# Shaping a minibinder for a response regulator receiver domain

The surface this binder covers is a mostly helical patch, bordered by loops, where aromatic and aliphatic side chains lie among charged ones. It belongs to the target, a response regulator receiver domain protein from Bacteriovorax sp. BSW11_IV. The binder is a 94-residue minibinder that meets it with helices 3 and 4.

Target sequence: MRQGPALMKKIYFIERDRFLREFYEGFGKKYGVECYTDDSGIESTYIIKDMAPDVISLDVKTAIEVGLDEMMNVLNEEVISQIPVVLIQNPDEDLPEVLAKRAKKVLVRPLAIERLIDDLLE

Starting binder sequence: HLSIEELEKILKEIEEVDEEVAKLFEEFKEAFKEYIENFGGDEEELEFLEKFYKIFQRVFNEFREDGDPELAESLKNILQQIIAYLKEMIEKAQ

In silico complex, binder last:
């Protein structure tokens, strides 16, 4: 299947909270972006590579709960390592240094939706 | 249907279940009230907001039946996002 032109940006959200995933999936039509969600990122390497998202939005709590070693194996896979990662964290949440070094940017909740999308895609 | 009256009703139900979620829901209610009363509310934005409010209602119903602490955390995360959205709409309307 041929992918269409890159007129629409693709955001890949890694987030364990099912309801937040539904929230993010609702952005697509309103903001003209393709929003994909994943509850862990683990065993998703082929999906991420095939989709070729413009950015990975990674919830910090999710990464810790999944396991930092496992998460970093995915994020540092040869192809995926070229995709920018933006971390999303809650206030007062500790930020593991290994994630901070891999990420382009860190955003702290709460985030306005339009600003979130803009910050992810900058 | 999202309205100030509905939100006041739901707040009372939440207060009986979880104090932290209730405090955030009250913040949502006050932001919504400010938006509607001061700016009249854009129909498209209200329709979009209604979709996210329905997600909240579904999670709250599950939380009332289940008591799962992870659902309480989900409720707080959703409310924080909805509040941030409302504040953005208020800022744009000024």
């Amino acid at each position: 299947m041929r992918q269409g032109p890159a007129l629409m940006k693709k955001i890949y959200f890694i987030e364990r909270d099912r309801f937040l995933r539904e929230f993010y999936e609702g952005f697509g039509k309103k903001y003209g972006v393709e929003c994909y969600t994943d509850d862990s990122g683990i065993e998703s390497t082929y999906i991420i590579k095939d989709m070729a998202p413009d950015v990975i939005s990674l919830d910090v709590k999710t990464a810790i709960e999944v396991g930092l070693d496992e998460m970093m194996n995915v994020l540092n896979e040869e192809v995926i390592s070229q995709i920018p990662v933006v971390l999303i964290q809650n206030p007062d949440e500790d930020l593991p240094e290994v994630l901070a070094k891999r990420a382009k940017k860190v955003l702290v909740r709460p985030l306005a939706i339009e600003r979130l999308i803009d910050d992810l895609l900058e | 249907h999202l309205s100030i009256e509905e939100l006041e009703k739901i707040l009372k139900e939440i207060e009986e279940v979880d104090e932290e979620v209730a405090k955030l829901f009250e913040e949502f209610k006050e932001a919504f009230k400010e938006y509607i009363e001061n700016f009249g509310g854009d129909e498209e934005e209200l329709e979009f907001l209604e979709k996210f409010y329905k997600i909240f209602q579904r999670v709250f119903n599950e939380f009332r039946e289940d008591g799962d602490p992870e659902l309480a955390e989900s409720l707080k995360n959703i409310l924080q996002q909805i509040i941030a959205y409302l504040k953005e709409m208020i800022e744009k309307a000024q």

All structures here are computer models, and their effects on binding are predicted rather than measured. Each trial mutates the binder and is compared with the parent, the best design up to that point.

## Helix 3 and the target's helical face

What happens when Glu62, in helix 3, is changed to Lys? The mutation is predicted to be deleterious. Glu62 forms a salt bridge with the target's Arg18, whereas the Lys variant yields no reliable model of the complex. Reversing the charge probably turns an attraction into a repulsion. The starting design remains the parent.

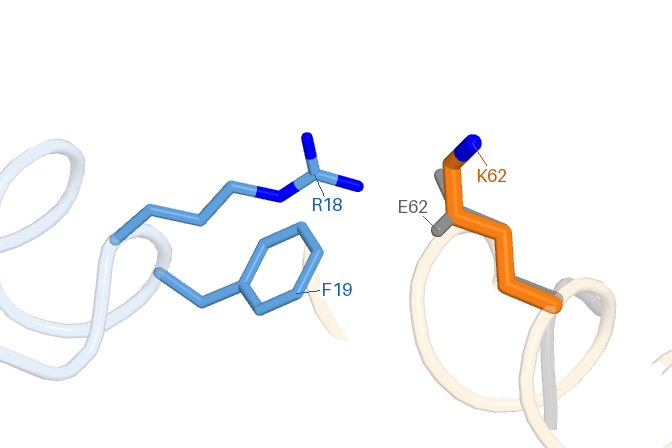
Glu62 to Lys near the target's Arg18 and Phe19, with the old side chain in gray, the new one in orange and target residues in blue. Each close-up shows one of several predicted models, with close polar atoms joined by dashes; the discussion ignores those that don't recur across predictions.

How does Ile55 to Glu, two turns earlier in the helix, fare? The modelled interface deteriorates. Ile55 rests against the target's Phe19 and Glu22, and with Glu the binder cannot be placed with confidence. A carboxylate is likely a poor neighbour for both an aromatic ring and another acid.

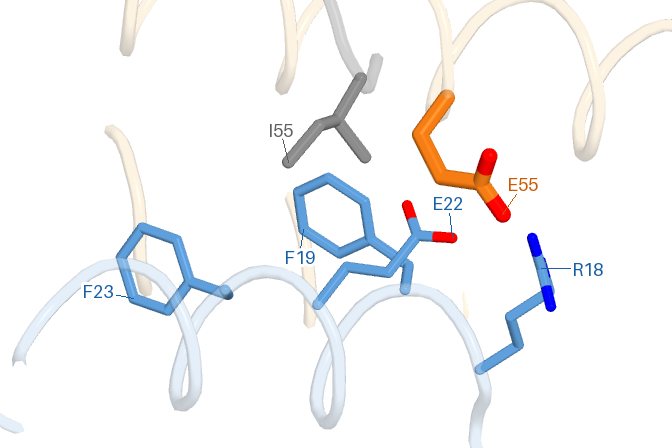
Ile55 to Glu, with the target's Phe19, Glu22 and Phe23.

What about Phe48 to Asp together with Val59 to Thr? The pair is predicted to be neutral and is not kept. Phe48 lies against the target's Lys30 and Tyr31, while Asp48 touches Phe27 and Lys30 and forms a salt bridge with the latter. Thr59 meets the target's Phe19 just as Val does. Elsewhere, the binder's Glu45 loses its own bridge to Lys30, and its Tyr85 leaves the target's Ile113. The gains and losses may simply cancel.

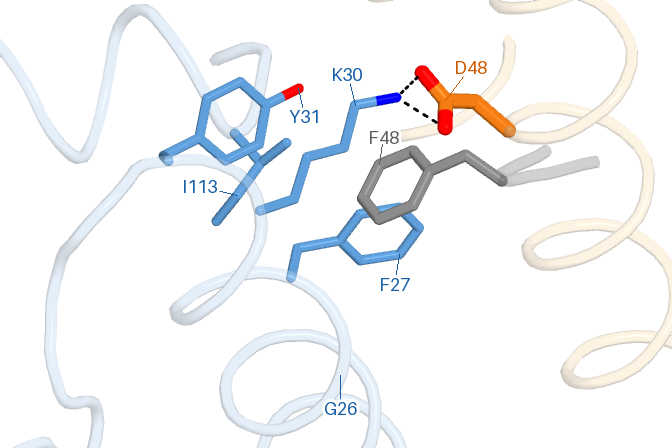
Phe48 to Asp, with the target's Phe27, Lys30 and Tyr31.

How does the complex respond to Glu45 to Asp with Val59 to Trp? This combination is predicted to be deleterious. In the parent, Glu45 pairs with the target's Lys30 and Val59 touches Phe19, but the variant has no dependable bound position. Asp may be too short or Trp too bulky, and the trial cannot separate the two.

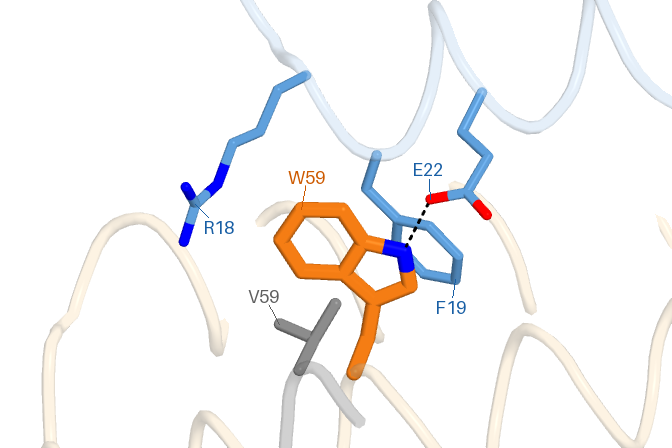
Val59 to Trp, with the target's Arg18, Phe19 and Glu22.

What follows from Arg58 to His and Glu62 to Ser? The modelled interface deteriorates. The parent's Arg58 bridges to the target's Glu22, right beside the bridge from Glu62 to Arg18. The replacements are shorter and largely uncharged, and no convincing complex emerges, possibly because both ion pairs are removed at once.

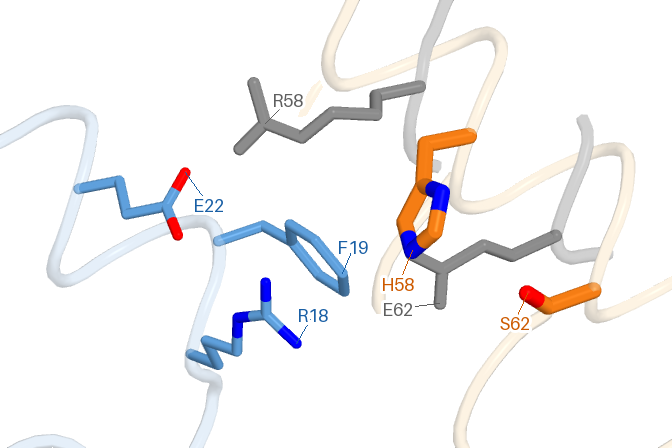
Arg58 to His and Glu62 to Ser, with the target's Arg18 and Glu22.

And if the same positions take hydrophobic residues, Arg58 to Trp and Glu62 to Met? The predicted effect is deleterious, and the binder's placement is again uncertain. Neither residue can form a salt bridge with the target's Glu22 or Arg18, which suggests that nonpolar bulk is no substitute for complementary charge here.

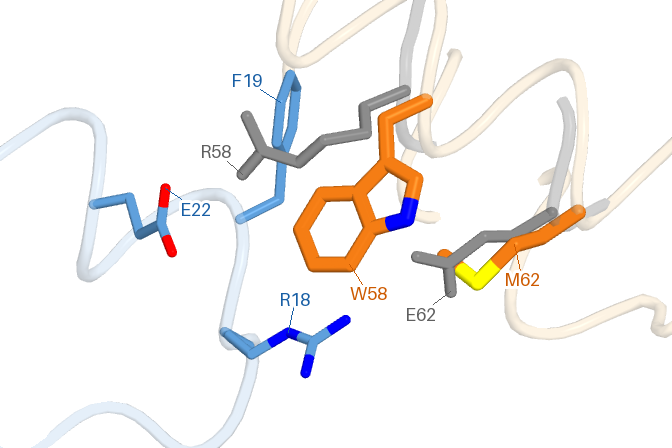
Arg58 to Trp and Glu62 to Met, with the target's Arg18, Phe19 and Glu22.

## Helix 4 and the face it shares with helix 3

What do Leu71 to Pro and Asn77 to Asp, both in helix 4, do? Together they make the modelled interface deteriorate. Leu71 only grazes the target's Phe19, and Asn77 sits against Leu20. The variant gives no trustworthy complex to inspect. Proline lacks a backbone amide hydrogen and may distort the helix, while Asp would put a charge beside a leucine, so either could be responsible.

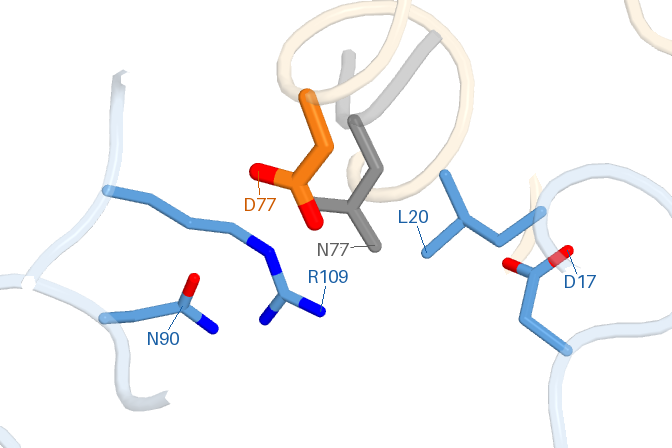
Asn77 to Asp, with the target's Asp17, Leu20 and Arg109.

What comes of Lys51 to Phe in helix 3 with Gln81 to Ile in helix 4? The pair is predicted to be beneficial. Lys51 has no lasting contact with the target, but Phe51 settles against its Phe23 and Gly26. Ile81 keeps the contact Gln makes with Phe23 and adds the target's Ile113. The binder's Ile55 now reaches Phe23 too, and its Tyr85 gains a hydrogen bond to Lys30.

Glycine has no side chain, so it leaves room on a helix surface for a partner's flat ring. Fuller nonpolar cover around Phe23 is a plausible source of the gain, though neither mutation can be credited alone. Both are carried forward in the new parent.

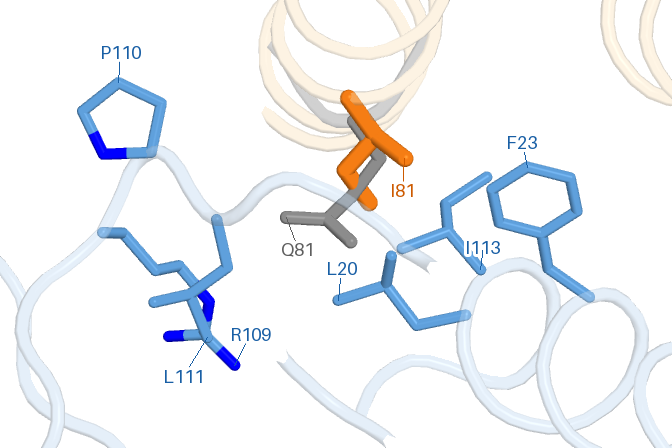
Gln81 to Ile, with the target's Phe23, Leu111 and Ile113.

## Around the target's Phe23 and Lys30

What difference does one hydroxyl make, in Phe48 to Tyr? It is predicted to be deleterious. In this parent, Phe48 nestles against the target's Phe27, Lys30 and Ile113. Tyr48 hydrogen-bonds to the backbone of Lys30 and keeps only that residue as a packing partner. The binder also loses the hydrogen bond from Tyr85 to Lys30 and a salt bridge from Glu70 to the target's Arg16. One new hydrogen bond apparently does not repay these losses.

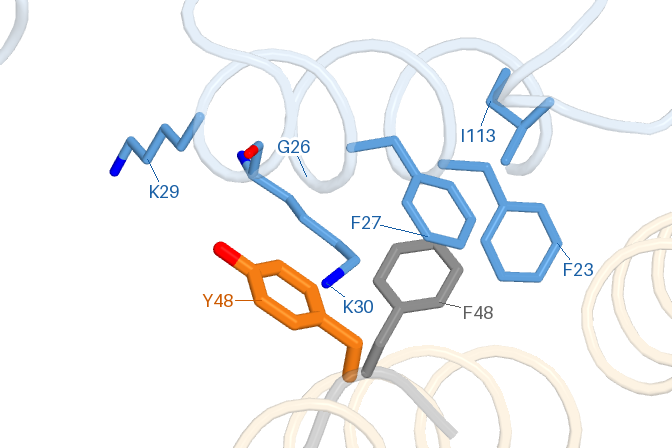
Phe48 to Tyr, with the target's Phe27, Lys30 and Ile113.

How do Phe48 to Ile and Arg58 to Asn compare with the parent? The modelled interface deteriorates. Ile48 merely brushes the target's Lys30 and Tyr31, and Asn58 finds no stable partner in place of Glu22. The binder's Glu45 and Tyr85 both let go of Lys30. New contacts from its Leu71 to Phe19 and its Met89 to Glu114 seem insufficient to compensate.

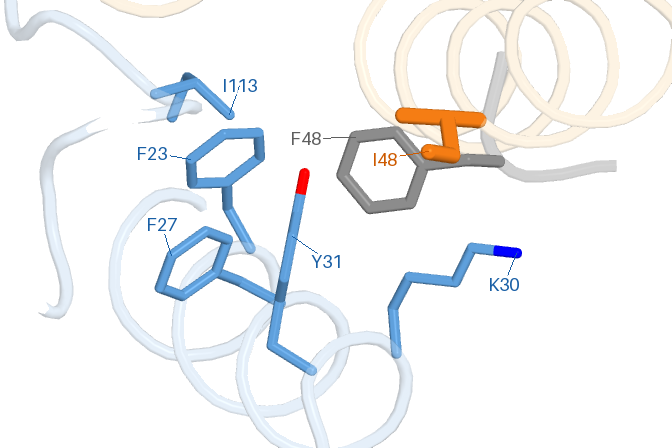
Phe48 to Ile, with the target's Phe27, Lys30 and Tyr31.

What does Phe48 to Ile do alone? It is predicted to be deleterious even with Arg58 in place. Ile48 touches the target's Lys30 but not Phe27 or Ile113, and the polar links from Glu45 and Tyr85 to Lys30 disappear. Hydrophobicity alone is therefore not enough, and the reach of the Phe ring probably matters. Asp, tolerated earlier in a different parent and alongside another mutation, may have compensated through its salt bridge.

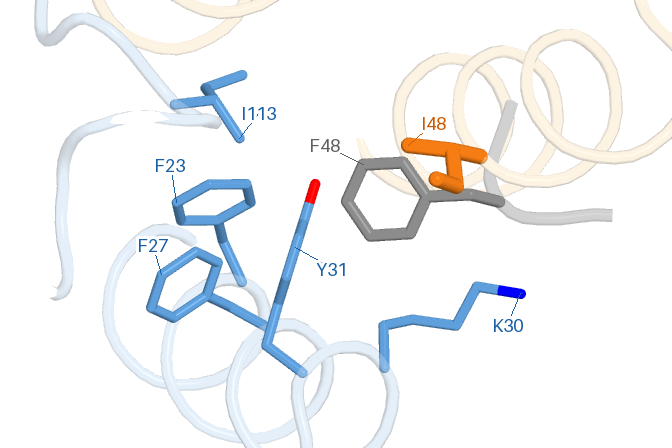
Phe48 to Ile, with the target's Phe23, Phe27, Lys30 and Ile113.

What is the effect of two conservative mutations, Phe51 to Tyr and Glu62 to Asp? The modelled interface deteriorates. Tyr51 stays on the target's Gly26 and hydrogen-bonds to the backbone of Glu22, but gives up Phe23. Asp62 preserves the bridge to Arg18, while the one from the binder's Glu70 to Arg16 is lost. As at position 48, a hydroxyl may trade away useful packing, although the shorter acid could also contribute.

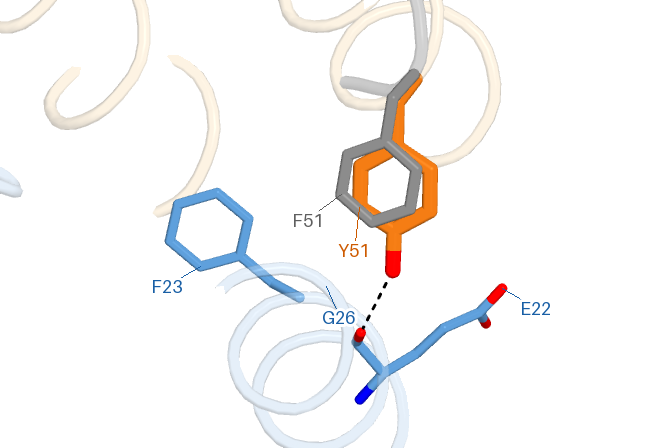
Phe51 to Tyr, with the target's Glu22, Phe23 and Gly26.

Where do Ile81 to Leu and Glu88 to Ser, in helix 4, leave the design? The prediction is neutral, and the parent stays. Leu81 holds on to the target's Phe23 and exchanges Ile113 for Leu111. Ser88 removes a negative charge close to the target's Glu114 but hardly touches it, and the binder's Lys92 loses its salt bridge to that residue. The binder's Phe48 gains Gly26 and its Ala84 gains Ile113. Relieved repulsion and rearranged packing may roughly offset the lost bridge.

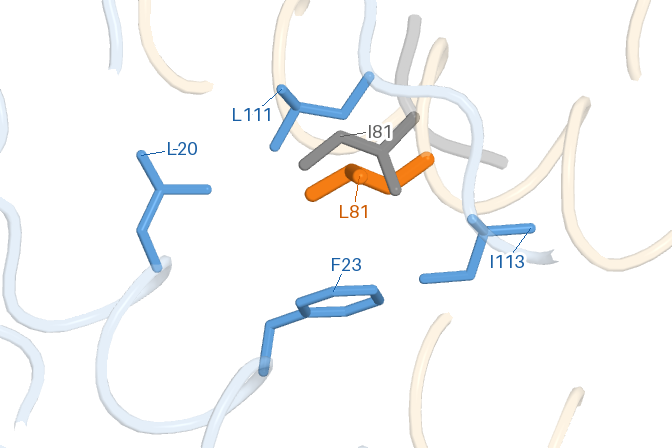
Ile81 to Leu, with the target's Phe23, Leu111 and Ile113.

## Around the target's Arg18 and Phe19

What happens when Val59 is changed to Ala? The modelled interface improves. Ala59 still touches the target's Phe19, and the binder's Leu71 now packs against that ring as well. The smaller side chain may let Phe19 sit more snugly between the two helices, and alanine also favors helical structure more than valine does. This reading fits the earlier pairs containing Val-sized Thr and bulky Trp. Ala59 joins the parent.

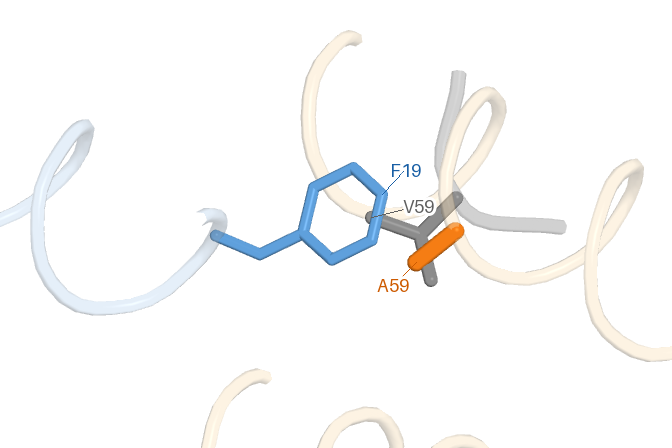
Val59 to Ala, with the target's Phe19.

How does this parent take Glu45 to Trp with Glu62 to Gln? The predicted effect is deleterious. Trp45 gives up the salt bridge to the target's Lys30 and makes no consistent contact in return. Gln62 still reaches Arg18, but through a hydrogen bond rather than an ion pair. The loss of either charge could account for the result.

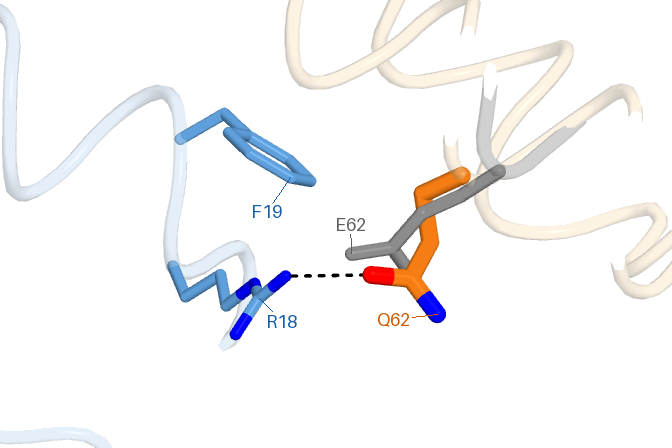
Glu62 to Gln, with the target's Arg18 and Phe19.

What if arginine moves along by one position, through Arg58 to Ala and Ala59 to Arg? The modelled interface deteriorates sharply. Ala58 loses the bridge to the target's Glu22 and only skims Phe19. Arg59 lies against Phe19 and forms a new bridge to Asp17, while the binder's Phe52 loses Ile113. Salt bridges appear not to be interchangeable here, and a long side chain at 59 may also crowd a site that suits alanine.

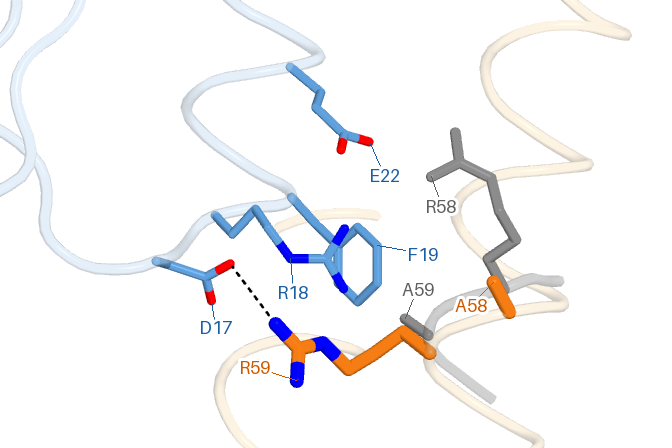
Arg58 to Ala and Ala59 to Arg, with the target's Asp17, Phe19 and Glu22.

## From the target's Phe23 to the loop at Arg109

What results from Phe52 to Ile in helix 3 and Asn77 to His in helix 4? The pair is predicted to be strongly beneficial. Phe52 touches the target's Phe23, Phe27 and Ile113, whereas Ile52 touches only Phe23, and the binder's Phe48 gains contacts with both rings. His77 keeps the contact Asn makes with the target's Leu20 and extends to Arg109. The binder's Glu88 adds a hydrogen bond to the backbone of Ile113.

There are losses too: the binder's Glu45, Gln80 and Ala84 part from the target's Lys30, Pro110 and Ala112, respectively. A smaller residue at 52 may give Phe48 room to settle while histidine covers more of the loop, but their separate shares are unknown. Both mutations pass into the parent.

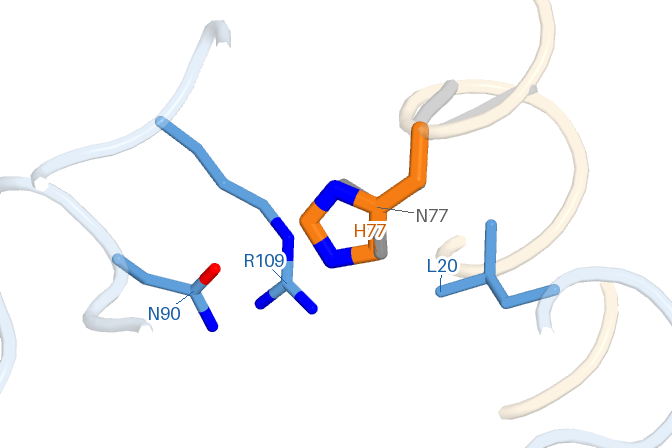
Asn77 to His, with the target's Leu20, Asn90 and Arg109.

What about Ile55 to Leu with Ala84 to Ile? The modelled interface is essentially unchanged, so neither is kept. Leu55 retains the target's Glu22 and Phe23 but loses Phe19, which the binder's Arg58 and Ile78 now touch. Ala84 makes only glancing contact with the target's Leu111 and Ile113, while Ile84 rests on Pro110, as does the binder's Gln80. The packing seems to be redistributed without net benefit.

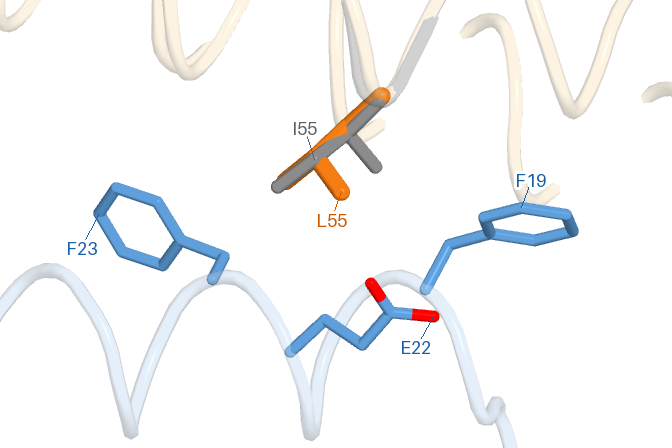
Ile55 to Leu, with the target's Phe19, Glu22 and Phe23.

## The whole interface

The best design overall carries Lys51 to Phe, Phe52 to Ile, Val59 to Ala, Asn77 to His and Gln81 to Ile. Its interface is modelled with confidence and is predicted to be far better than the starting one.

Final binder sequence: HLSIEELEKILKEIEEVDEEVAKLFEEFKEAFKEYIENFGGDEEELEFLEFIYKIFQRAFNEFREDGDPELAESLKHILQIIIAYLKEMIEKAQ

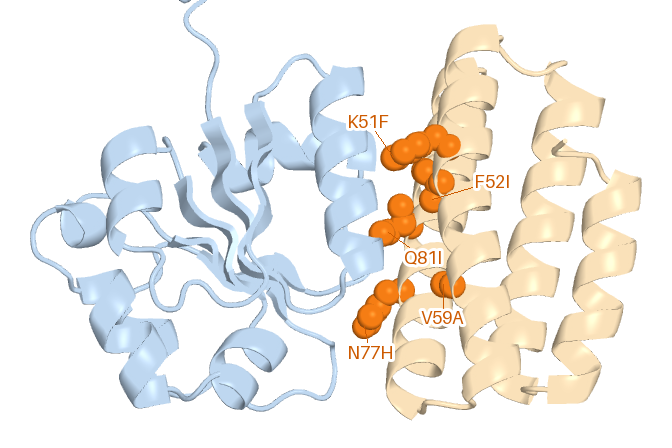
The whole final complex, with the target in pale blue, the binder in pale orange and side chains that differ from the start as orange spheres.

The predictions favor a close-fitting nonpolar cover over the target's Phe23, supplied by the binder's Phe48, Phe51, Ile52, Ile55 and Ile81. Phenylalanine suits positions 48 and 51, where it also meets the target's Phe27 and Gly26, while either Ile or Leu appears acceptable at 55 and 81. The target's Phe19 is best served by a small residue at 59, with Ile55 and Leu71 alongside.

Around this core, the models favor keeping the binder's Arg58 opposite Glu22 and its Glu62 opposite Arg18. The final design also pairs Glu70 with the target's Arg16, hydrogen-bonds Ser74 to Asp17, and lays His77 on Leu20 and Arg109. The binder's Tyr85 touches Lys30 and Ile113, and its Glu88 hydrogen-bonds to the backbone of Ile113 and Glu114, despite the nearby like charge. The bridge from Glu45 to Lys30 appears dispensable.

The predictions argue against a positive charge at 62, an acid at 55, and Tyr or Ile at 48. With less certainty, because these mutations came in pairs, they also discourage bulk at 59, Tyr at 51, proline at 71 or Asp at 77, and removing the charges at 58 and 62.